Substitutions in a minibinder directed at a Lactobacillales peptidase-domain protein

The starting design was a 63-residue minibinder that lay with its first β-strand along a strand of the target, a peptidase S24/S26A/S26B/S26C domain-containing protein from Lactobacillales. All structures and binding effects described here were predicted computationally, and none was measured.

Target sequence: MIQRDPTKPRAIELTVLGLEAIGVQQESIPMLGTVTAGEPILAVEEASDFFPIPPNLTTQDGQLFMLTIRGESMINAGILDGDQVIVRKQDSAENGDIVIAMTEEEEATCKRFYKEKDHIRLQPENDFMEPIILPIVKILGEVVGLYRHF

Starting binder sequence: QTPYEIAEEIALEQRDKYIPLAFFAQKTEDGNYIDIYFVFIDKRTGRLVFGRVRYDLERRRIQ

Predicted structure:
């Protein structure tokens, strides 16, 4: 059957009614930003702000922001081009964390973080990409979630 | 298989009845799980349908 759903233009209205029907009252709308390398994080206030927001986003301490991922460096972690990651702002990381880090060229990158003997390794999750090896790194935050549109 | 790949598979498995719109996934505060929330449209009624699964990070599977 060809798409005959007349409610796609009205999904926002149904979302509001649906939230009330299931008893979701308070929502924390994530700060949304699109980041191109080296650009400031932008807050995005779109119709997607009316989607149900998971309650546990409001229970995490600290500031959260979202970034759009460009590229394929994290595909083995299941993070794809066009995904939006939810980032908890922090200046440190643990081994194995997925982080947003600033490079020396003031470009943001999403990689897995490892502190090794005399350097930091920012590891792509892609078999065809080489790690970035740095003596120090500026951590912008830890990736703690993902938002994907279908 | 990553939790996000599992989320995508679960959502797409519902396509006979539900149009998947998005999922939201977030690590729990204790760091042991990822909660995955789905948003669908019911094809028959046009209404929103929600789903939730919890992924166990240690066991690498849906709980």
């Amino acid at each position: 059957m060809i798409q005959r759903d007349p409610t796609k233009p009205r999904a926002i209205e149904l979302t509001v009614l649906g939230l009330e029907a299931i008893g979701v009252q308070q929502e924390s709308i994530p700060m949304l930003g699109t980041v191109t390398a080296g650009e400031p994080i932008l807050a995005v206030e779109e119709a997607s702000d009316f989607f149900p927001i998971p309650p546990n986003l409001t229970t995490q301490d600290g500031q959260l922001f979202m970034l759009t991922i460009r590229g394929e460096s994290m595909i083995n972690a299941g993070i794809l081009d066009g995904d939006q990651v939810i980032v908890r702002k922090q200046d440190s990381a643990e081994n194995g964390d997925i982080v947003i880090a600033m490079t020396e060229e003031e470009e943001a990158t999403c990689k897995r973080f490892y502190k090794e003997k005399d350097h930091i390794r920012l590891q792509p999750e892609n078999d065809f990409m080489e790690p970035i090896i740095l003596p120090i790194v500026k951590i912008l935050g830890e990736v703690v979630g993902l938002y994907r549109h279908f | 298989q990553t939790p996000y790949e599992i989320a995508e598979e679960i959502a797409l498995e519902q396509r006979d009845k539900y149009i998947p719109l998005a999922f939201f996934a977030q690590k729990t505060e204790d760091g042991n799980y990822i909660d995955i929330y789905f948003v669908f449209i019911d094809k028959r009624t046009g209404r929103l349908v929600f789903g939730r699964v919890r992924y166990d990070l240690e066991r690498r599977r849906i709980q």

Binder residues L21, F23, A25 and K27 formed backbone hydrogen bonds with target F150, R148, L146 and V144, respectively, while binder F24 rested against target F51 and Y147. On the binder's helix, Y4 met target G78, I79 and L146, E8 formed a salt bridge with target R148, and A11 and L12 lay against target F150. At each step, a script made substitutions in the incumbent, the best design up to that point.

1. The first step combined Y4→M, E29→Q and F50→S, and in the modelled complex the variant bound less favorably than the starting design, which was retained. Binder Y4 had covered target G78, I79 and L146, F50 had touched target I22, and E29 had sat near the like-charged target D61. The variant could not be placed reliably. Losing the aromatic rings may have outweighed any relief of charge repulsion.

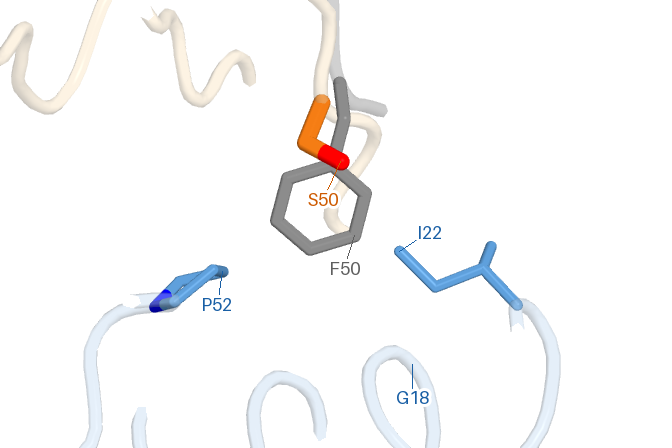
F50→S, overlaid on the earlier pose near target G18, I22 and P52, with the old side chain gray, the new one orange and target residues blue. Throughout, dashed lines are the polar contacts of just the one model drawn; the text counts only contacts that most of the models share.

2. With A22→S and F24→L, the variant was predicted to bind better and became the incumbent. Binder position 22 stayed against target Y147. Leucine at position 24 also kept Y147 but exchanged target F51 for I53 and I86. Elsewhere, binder E29 gained contact with target Q60, and binder Q26 lost its hydrogen bond to the backbone of target L57. Branched leucine may fit this hydrophobic patch better than a flat ring, although neither substitution was tested alone.

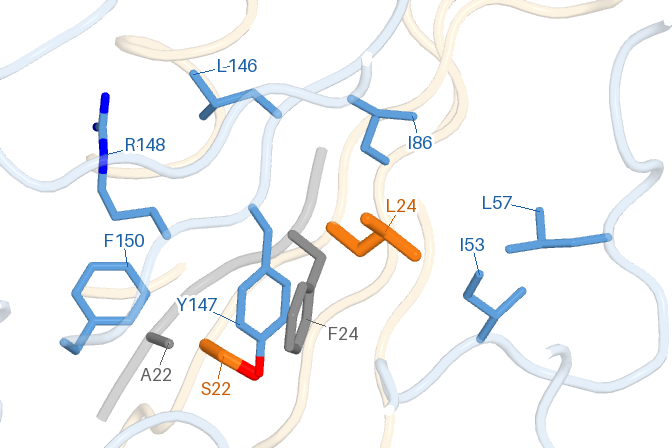
F24→L and A22→S with target I53, L57, I86 and Y147.

3. The computed effect of Y4→R, E5→R and L24→F was to reduce binding greatly, and the variant was discarded. Binder Y4 and L24 had occupied largely nonpolar sites around target I79 and I86, respectively, whereas E5 had only grazed target I75 and G78. No dependable pose emerged. Because the starting design had accommodated F24, the adjacent new positive charges plausibly contributed.

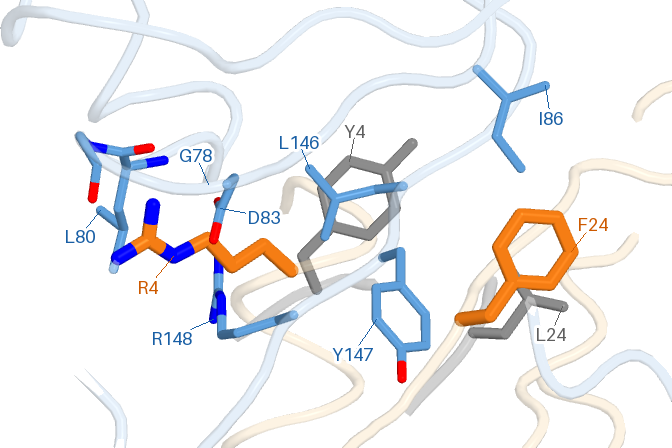
L24→F and Y4→R, overlaid on the earlier pose near target G78, I86, L146 and Y147.

4. The variant carrying E8→D and F23→H was expected to bind far more weakly than the incumbent and was set aside. Binder E8 had paired with target R148, and F23 had lain across target L146, R148 and F150. The new arrangement was too uncertain to interpret. Aspartate has less reach than glutamate and histidine is more polar than phenylalanine, so either could have disturbed this shared site.

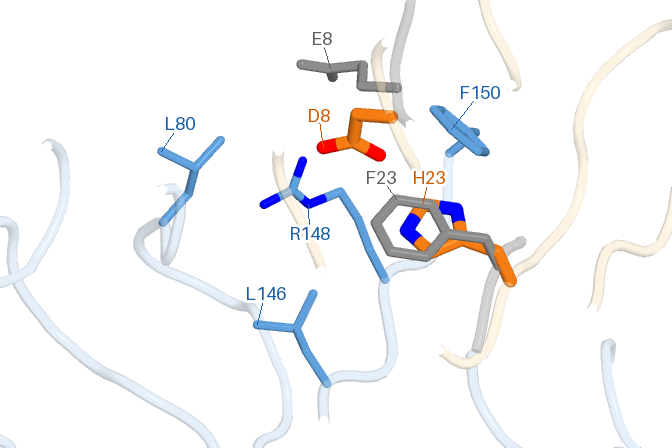
F23→H and E8→D, overlaid on the earlier pose near target L146, R148 and F150.

5. In the modelled complex, the Q26→E variant bound about as favorably as the incumbent, which was kept. The binder's glutamine had only skimmed the surface around target L57, Q60 and V144. Glutamate settled more closely against L57 and Q60, but apparently gained little by doing so.

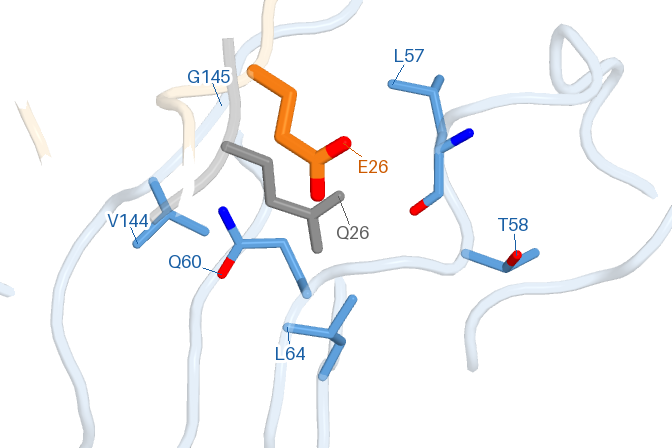
Q26→E beside target L57, Q60 and V144.

6. According to the prediction, the Q26→L variant bound better than the incumbent, and it was carried forward. Where glutamine had made glancing contact, leucine packed against target I86 and V144, and the backbone of binder T28 gained a hydrogen bond to target Q60. The improvement belonged to this single substitution and probably reflected burial of nonpolar surface that neither glutamine nor glutamate had covered well.

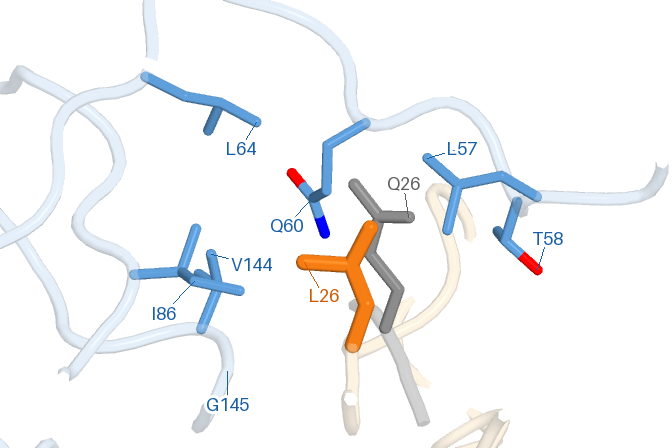
Q26→L among target L57, Q60, I86 and V144.

7. G51→A did essentially nothing to predicted binding and was not adopted. The binder's glycine had scarcely reached target I2 and L14, whereas the added methyl group rested on L14. However, the pose shifted and binder T28 lost its hydrogen bond to target Q60, so small gains and losses may have cancelled.

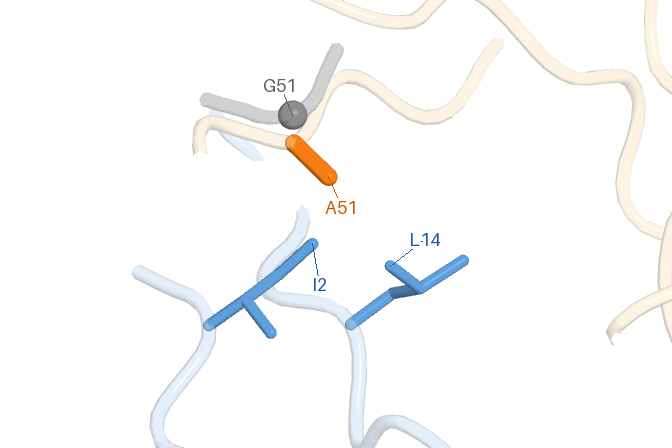
G51→A near target I2 and L14.

8. With Q14→E, L26→Q and V53→A, the binder was expected to hold the target more weakly, and the incumbent stood. Binder positions 14 and 53 lost their contacts with target A11 and I12, respectively, and position 26 withdrew from target I86 and loosened against V144. The pose moved, and the links from binder E13 to target R10 and binder T28 to target Q60 disappeared. The result agreed with a preference for leucine at position 26, without isolating it.

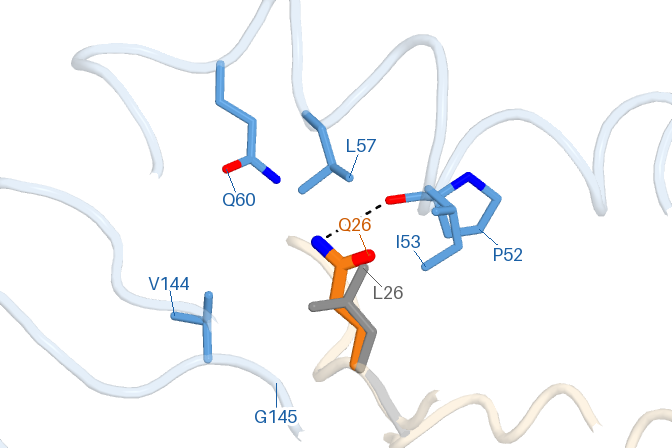
L26→Q near target L57, Q60 and V144, with the earlier binder overlaid on the new pose.

9. The variant combining E8→H, Y37→F and R52→I bound more favorably in the model and became the incumbent. Binder H8 replaced the salt bridge to target R148 with a hydrogen bond and stayed against target F150. Binder F37 kept the tyrosine's contacts with target P54 and L57, position 52 remained peripheral, and L24 gained contact with target L57. A less polar environment around L57 may have helped, but the individual contributions were unresolved.

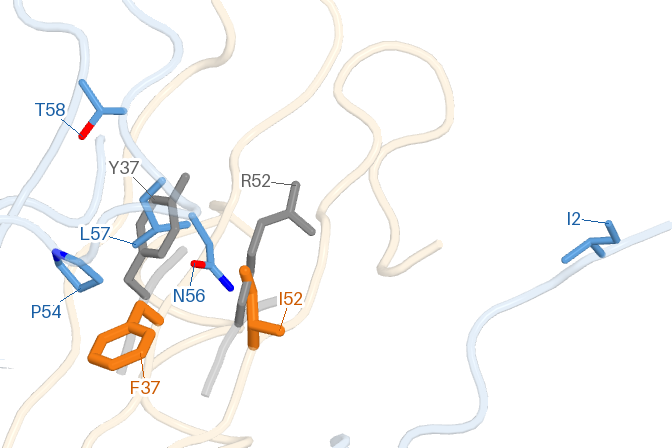
Y37→F and R52→I with target I2, P54, N56 and L57.

10. Y4→L, A25→I and F37→L gave a variant predicted to bind far worse than the incumbent, and it was rejected. Binder L4 retained target G78 but no longer reached I79 or L146, while positions 25 and 37 kept their partners. Binder T2 lost target A77 and L12 lost target F150, although S22 and E29 gained hydrogen bonds to target Y147 and T59, respectively. Poorer seating of the helix without the large tyrosine ring was one plausible cause.

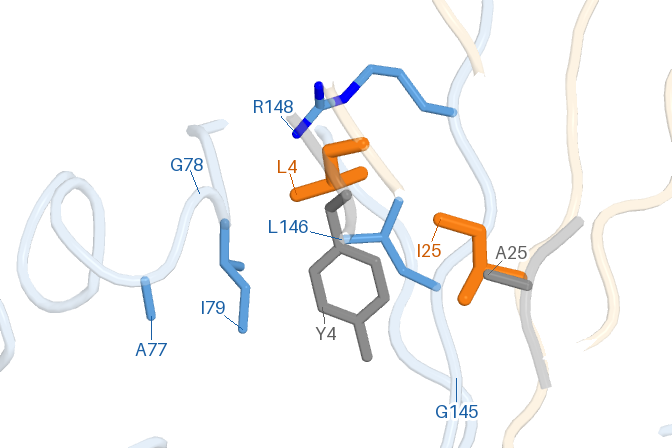
Y4→L and A25→I near target G78, I79 and L146.

11. The computed effect of T2→S, K27→R and E29→P was to improve binding, and all three were carried forward. Binder S2 added a hydrogen bond to the backbone of target A77. Binder R27 preserved the lysine's interactions, including the salt bridge to target E142, though it approached the positive target R88. Binder P29 lay against target T58, and the unfavorable pairing with target D61 was gone, while binder F50 lost target I22. The new hydrogen bond, removal of the acid and a stiffer loop could each have contributed.

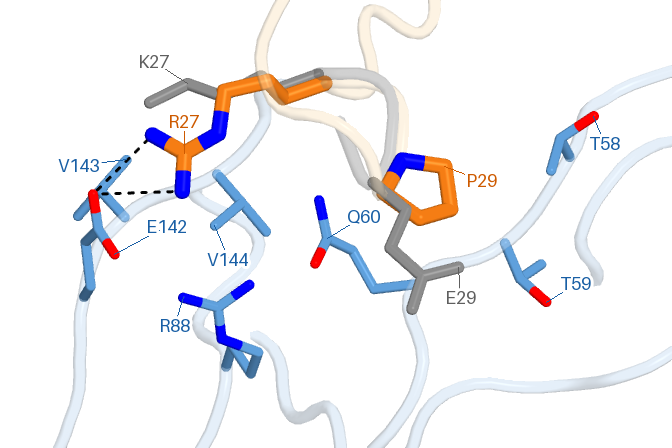
K27→R and E29→P with target T58, Q60, R88 and E142.

12. The I6→S, H8→E and G51→V variant was expected to bind about as tightly as the incumbent, which remained in place. Binder E8 restored the salt bridge with target R148, but both it and L12 lacked contact with target F150. Binder positions 6 and 51, previously marginal, made no persistent contact, and I52 gained target N56. Either glutamate or histidine thus appeared to be an acceptable partner for R148.

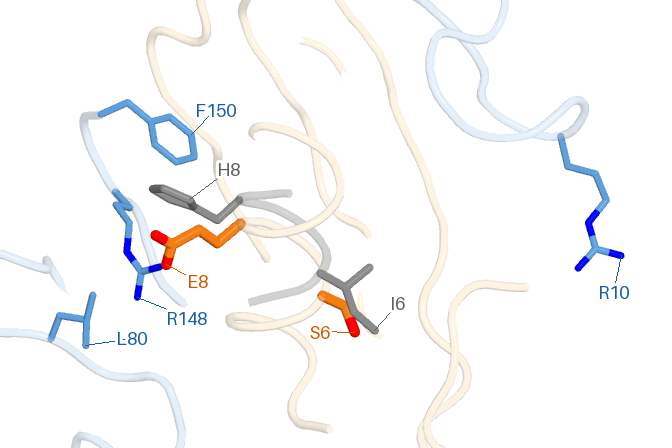
H8→E and I6→S near target R10, R148 and F150.

13. When F23→Y, T28→M and V53→A were modelled together, binding was far less favorable, and the variant was dropped. Binder Y23 added a hydrogen bond to target R148 but lost the packing against target L146. Binder M28 lacked the backbone hydrogen bond to target Q60, and position 53 still only brushed target I12. Since the Q60 bond had been lost without net cost in step 7, suspicion fell on the polar hydroxyl at position 23, though it was not tested separately.

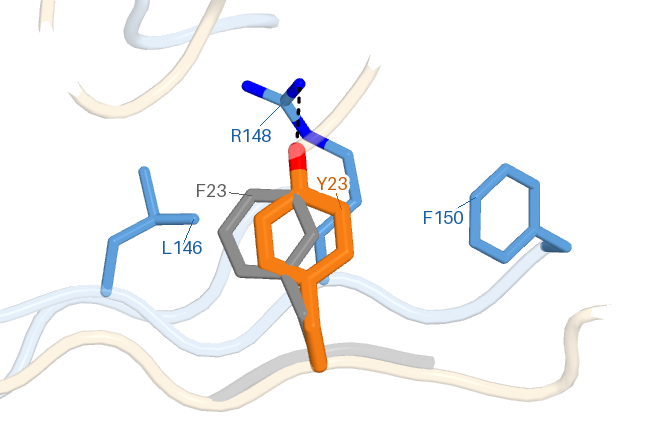
F23→Y against target L146, R148 and F150.

14. According to the prediction, the L21→S, R27→A and T28→H variant bound much like the incumbent and did not replace it. Binder S21 and A27 preserved their backbone hydrogen bonds. Alanine removed both the attraction to target E142 and the repulsion from target R88, which may have offset each other. Binder H28 gave up the bond to target Q60 and took over contact with target T58 from P29. At positions 21 and 27, the backbone seemed to matter more than the side chain.

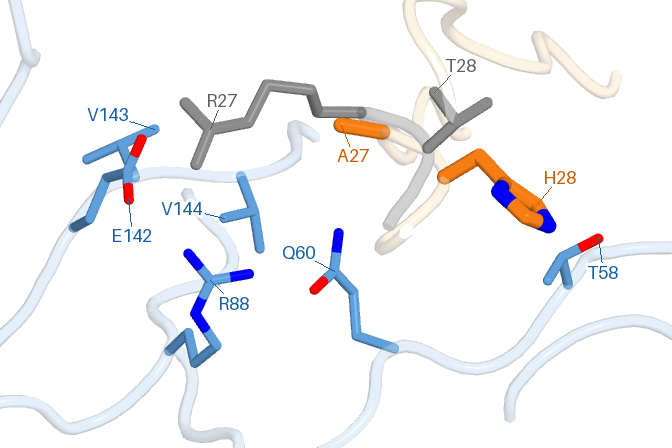
R27→A and T28→H with target T58, Q60, R88 and E142.

15. Together, E9→V, A11→I and L24→Y sharply reduced predicted binding and were not kept. Binder V9 could not maintain the salt bridge to target R10, and Y24 lost target F51 and I86 as the pose shifted. Binder I11 still touched target F150, but H8 and L12 no longer did, while S22 gained target H149. Tyrosine may have been too bulky and polar for the leucine's site, and isoleucine may have crowded the helix.

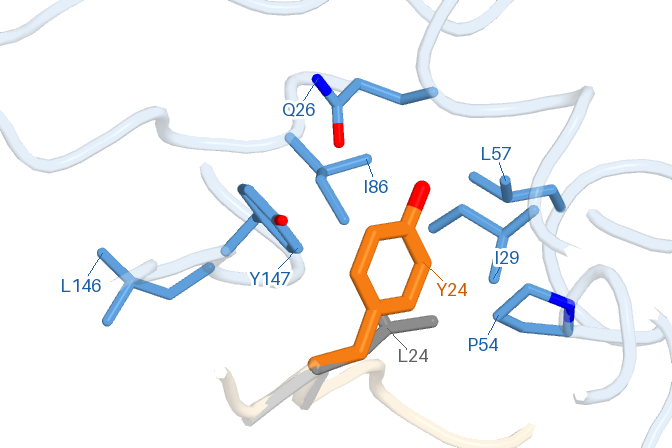
L24→Y near target P54, L57, I86 and Y147, with the earlier binder overlaid on the new pose.

16. With Q14→I, S22→I and F50→L, weaker binding was expected, and the incumbent was retained. Binder Q14 had hydrogen-bonded to the backbone of target R10 and touched target I12, and isoleucine did neither. Binder L50 met target L19 instead of L17 and lost the backbone pairing with target T15. Binder I22 added target H149, while L12 lost target F150. The extra nonpolar contact probably failed to repay the missing hydrogen bonds.

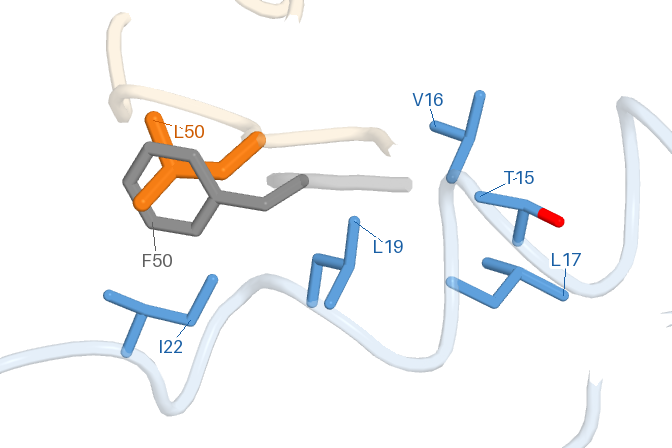
F50→L beside target T15, L17 and L19.

17. The L12→Y, P29→A and V49→Y variant bound less favorably in the model and was rejected. Binder Y12 lost target F150, position 29 moved from target T58 to Q60, and position 49 from target L14 to V16. Binder S22 and F38 gained interactions with target Y147 and F150, but S2, Y4 and E5 each lost one within target A77 to I79. That loosening may have been responsible, although the contacts did not reveal which substitution caused it.

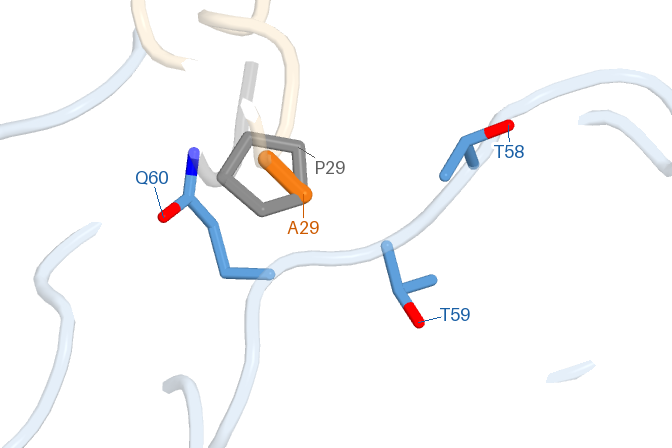
P29→A near target T58, T59 and Q60.

The best design was the one obtained in step 11, carrying T2→S, E8→H, A22→S, F24→L, Q26→L, K27→R, E29→P, Y37→F and R52→I. It was predicted to bind far better than the starting design, and its interface was modelled with confidence.

Final binder sequence: QSPYEIAHEIALEQRDKYIPLSFLALRTPDGNYIDIFFVFIDKRTGRLVFGIVRYDLERRRIQ

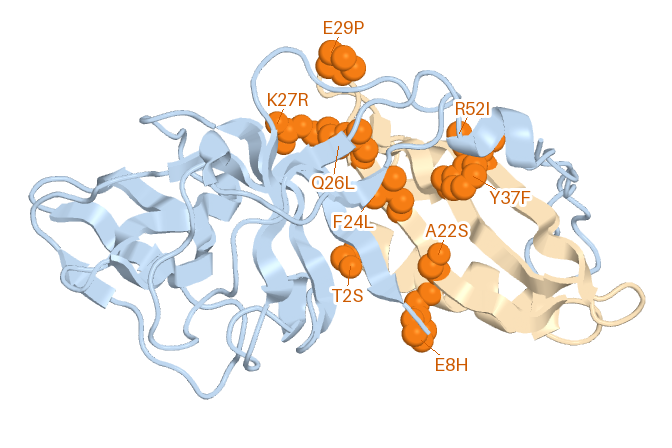
The final complex, with the target pale blue, the binder pale orange and side chains that differ from the start shown as orange spheres.

Taken together, the predictions favored a binder whose residues 21 to 27 paired through the backbone with target V144 to F150 and supplied well-fitted nonpolar side chains. The clearest evidence supported leucine at binder position 26, against target I86 and V144. Combined substitutions pointed to leucine at 24, phenylalanine at 23 across target L146, R148 and F150, and tyrosine at 4 over target G78, I79 and L146. The favored design also had phenylalanine at 37 and 50, hydrogen-bonding side chains at 2 and 14, and proline in place of an acid at 29. Position 8 appeared to accept histidine or glutamate, and the side chains at 21, 27 and 51 seemed tolerant. The changes to avoid, each seen only alongside others, were replacing the ring at 4 or 50, adding polarity at 23, and putting an aromatic residue at 24.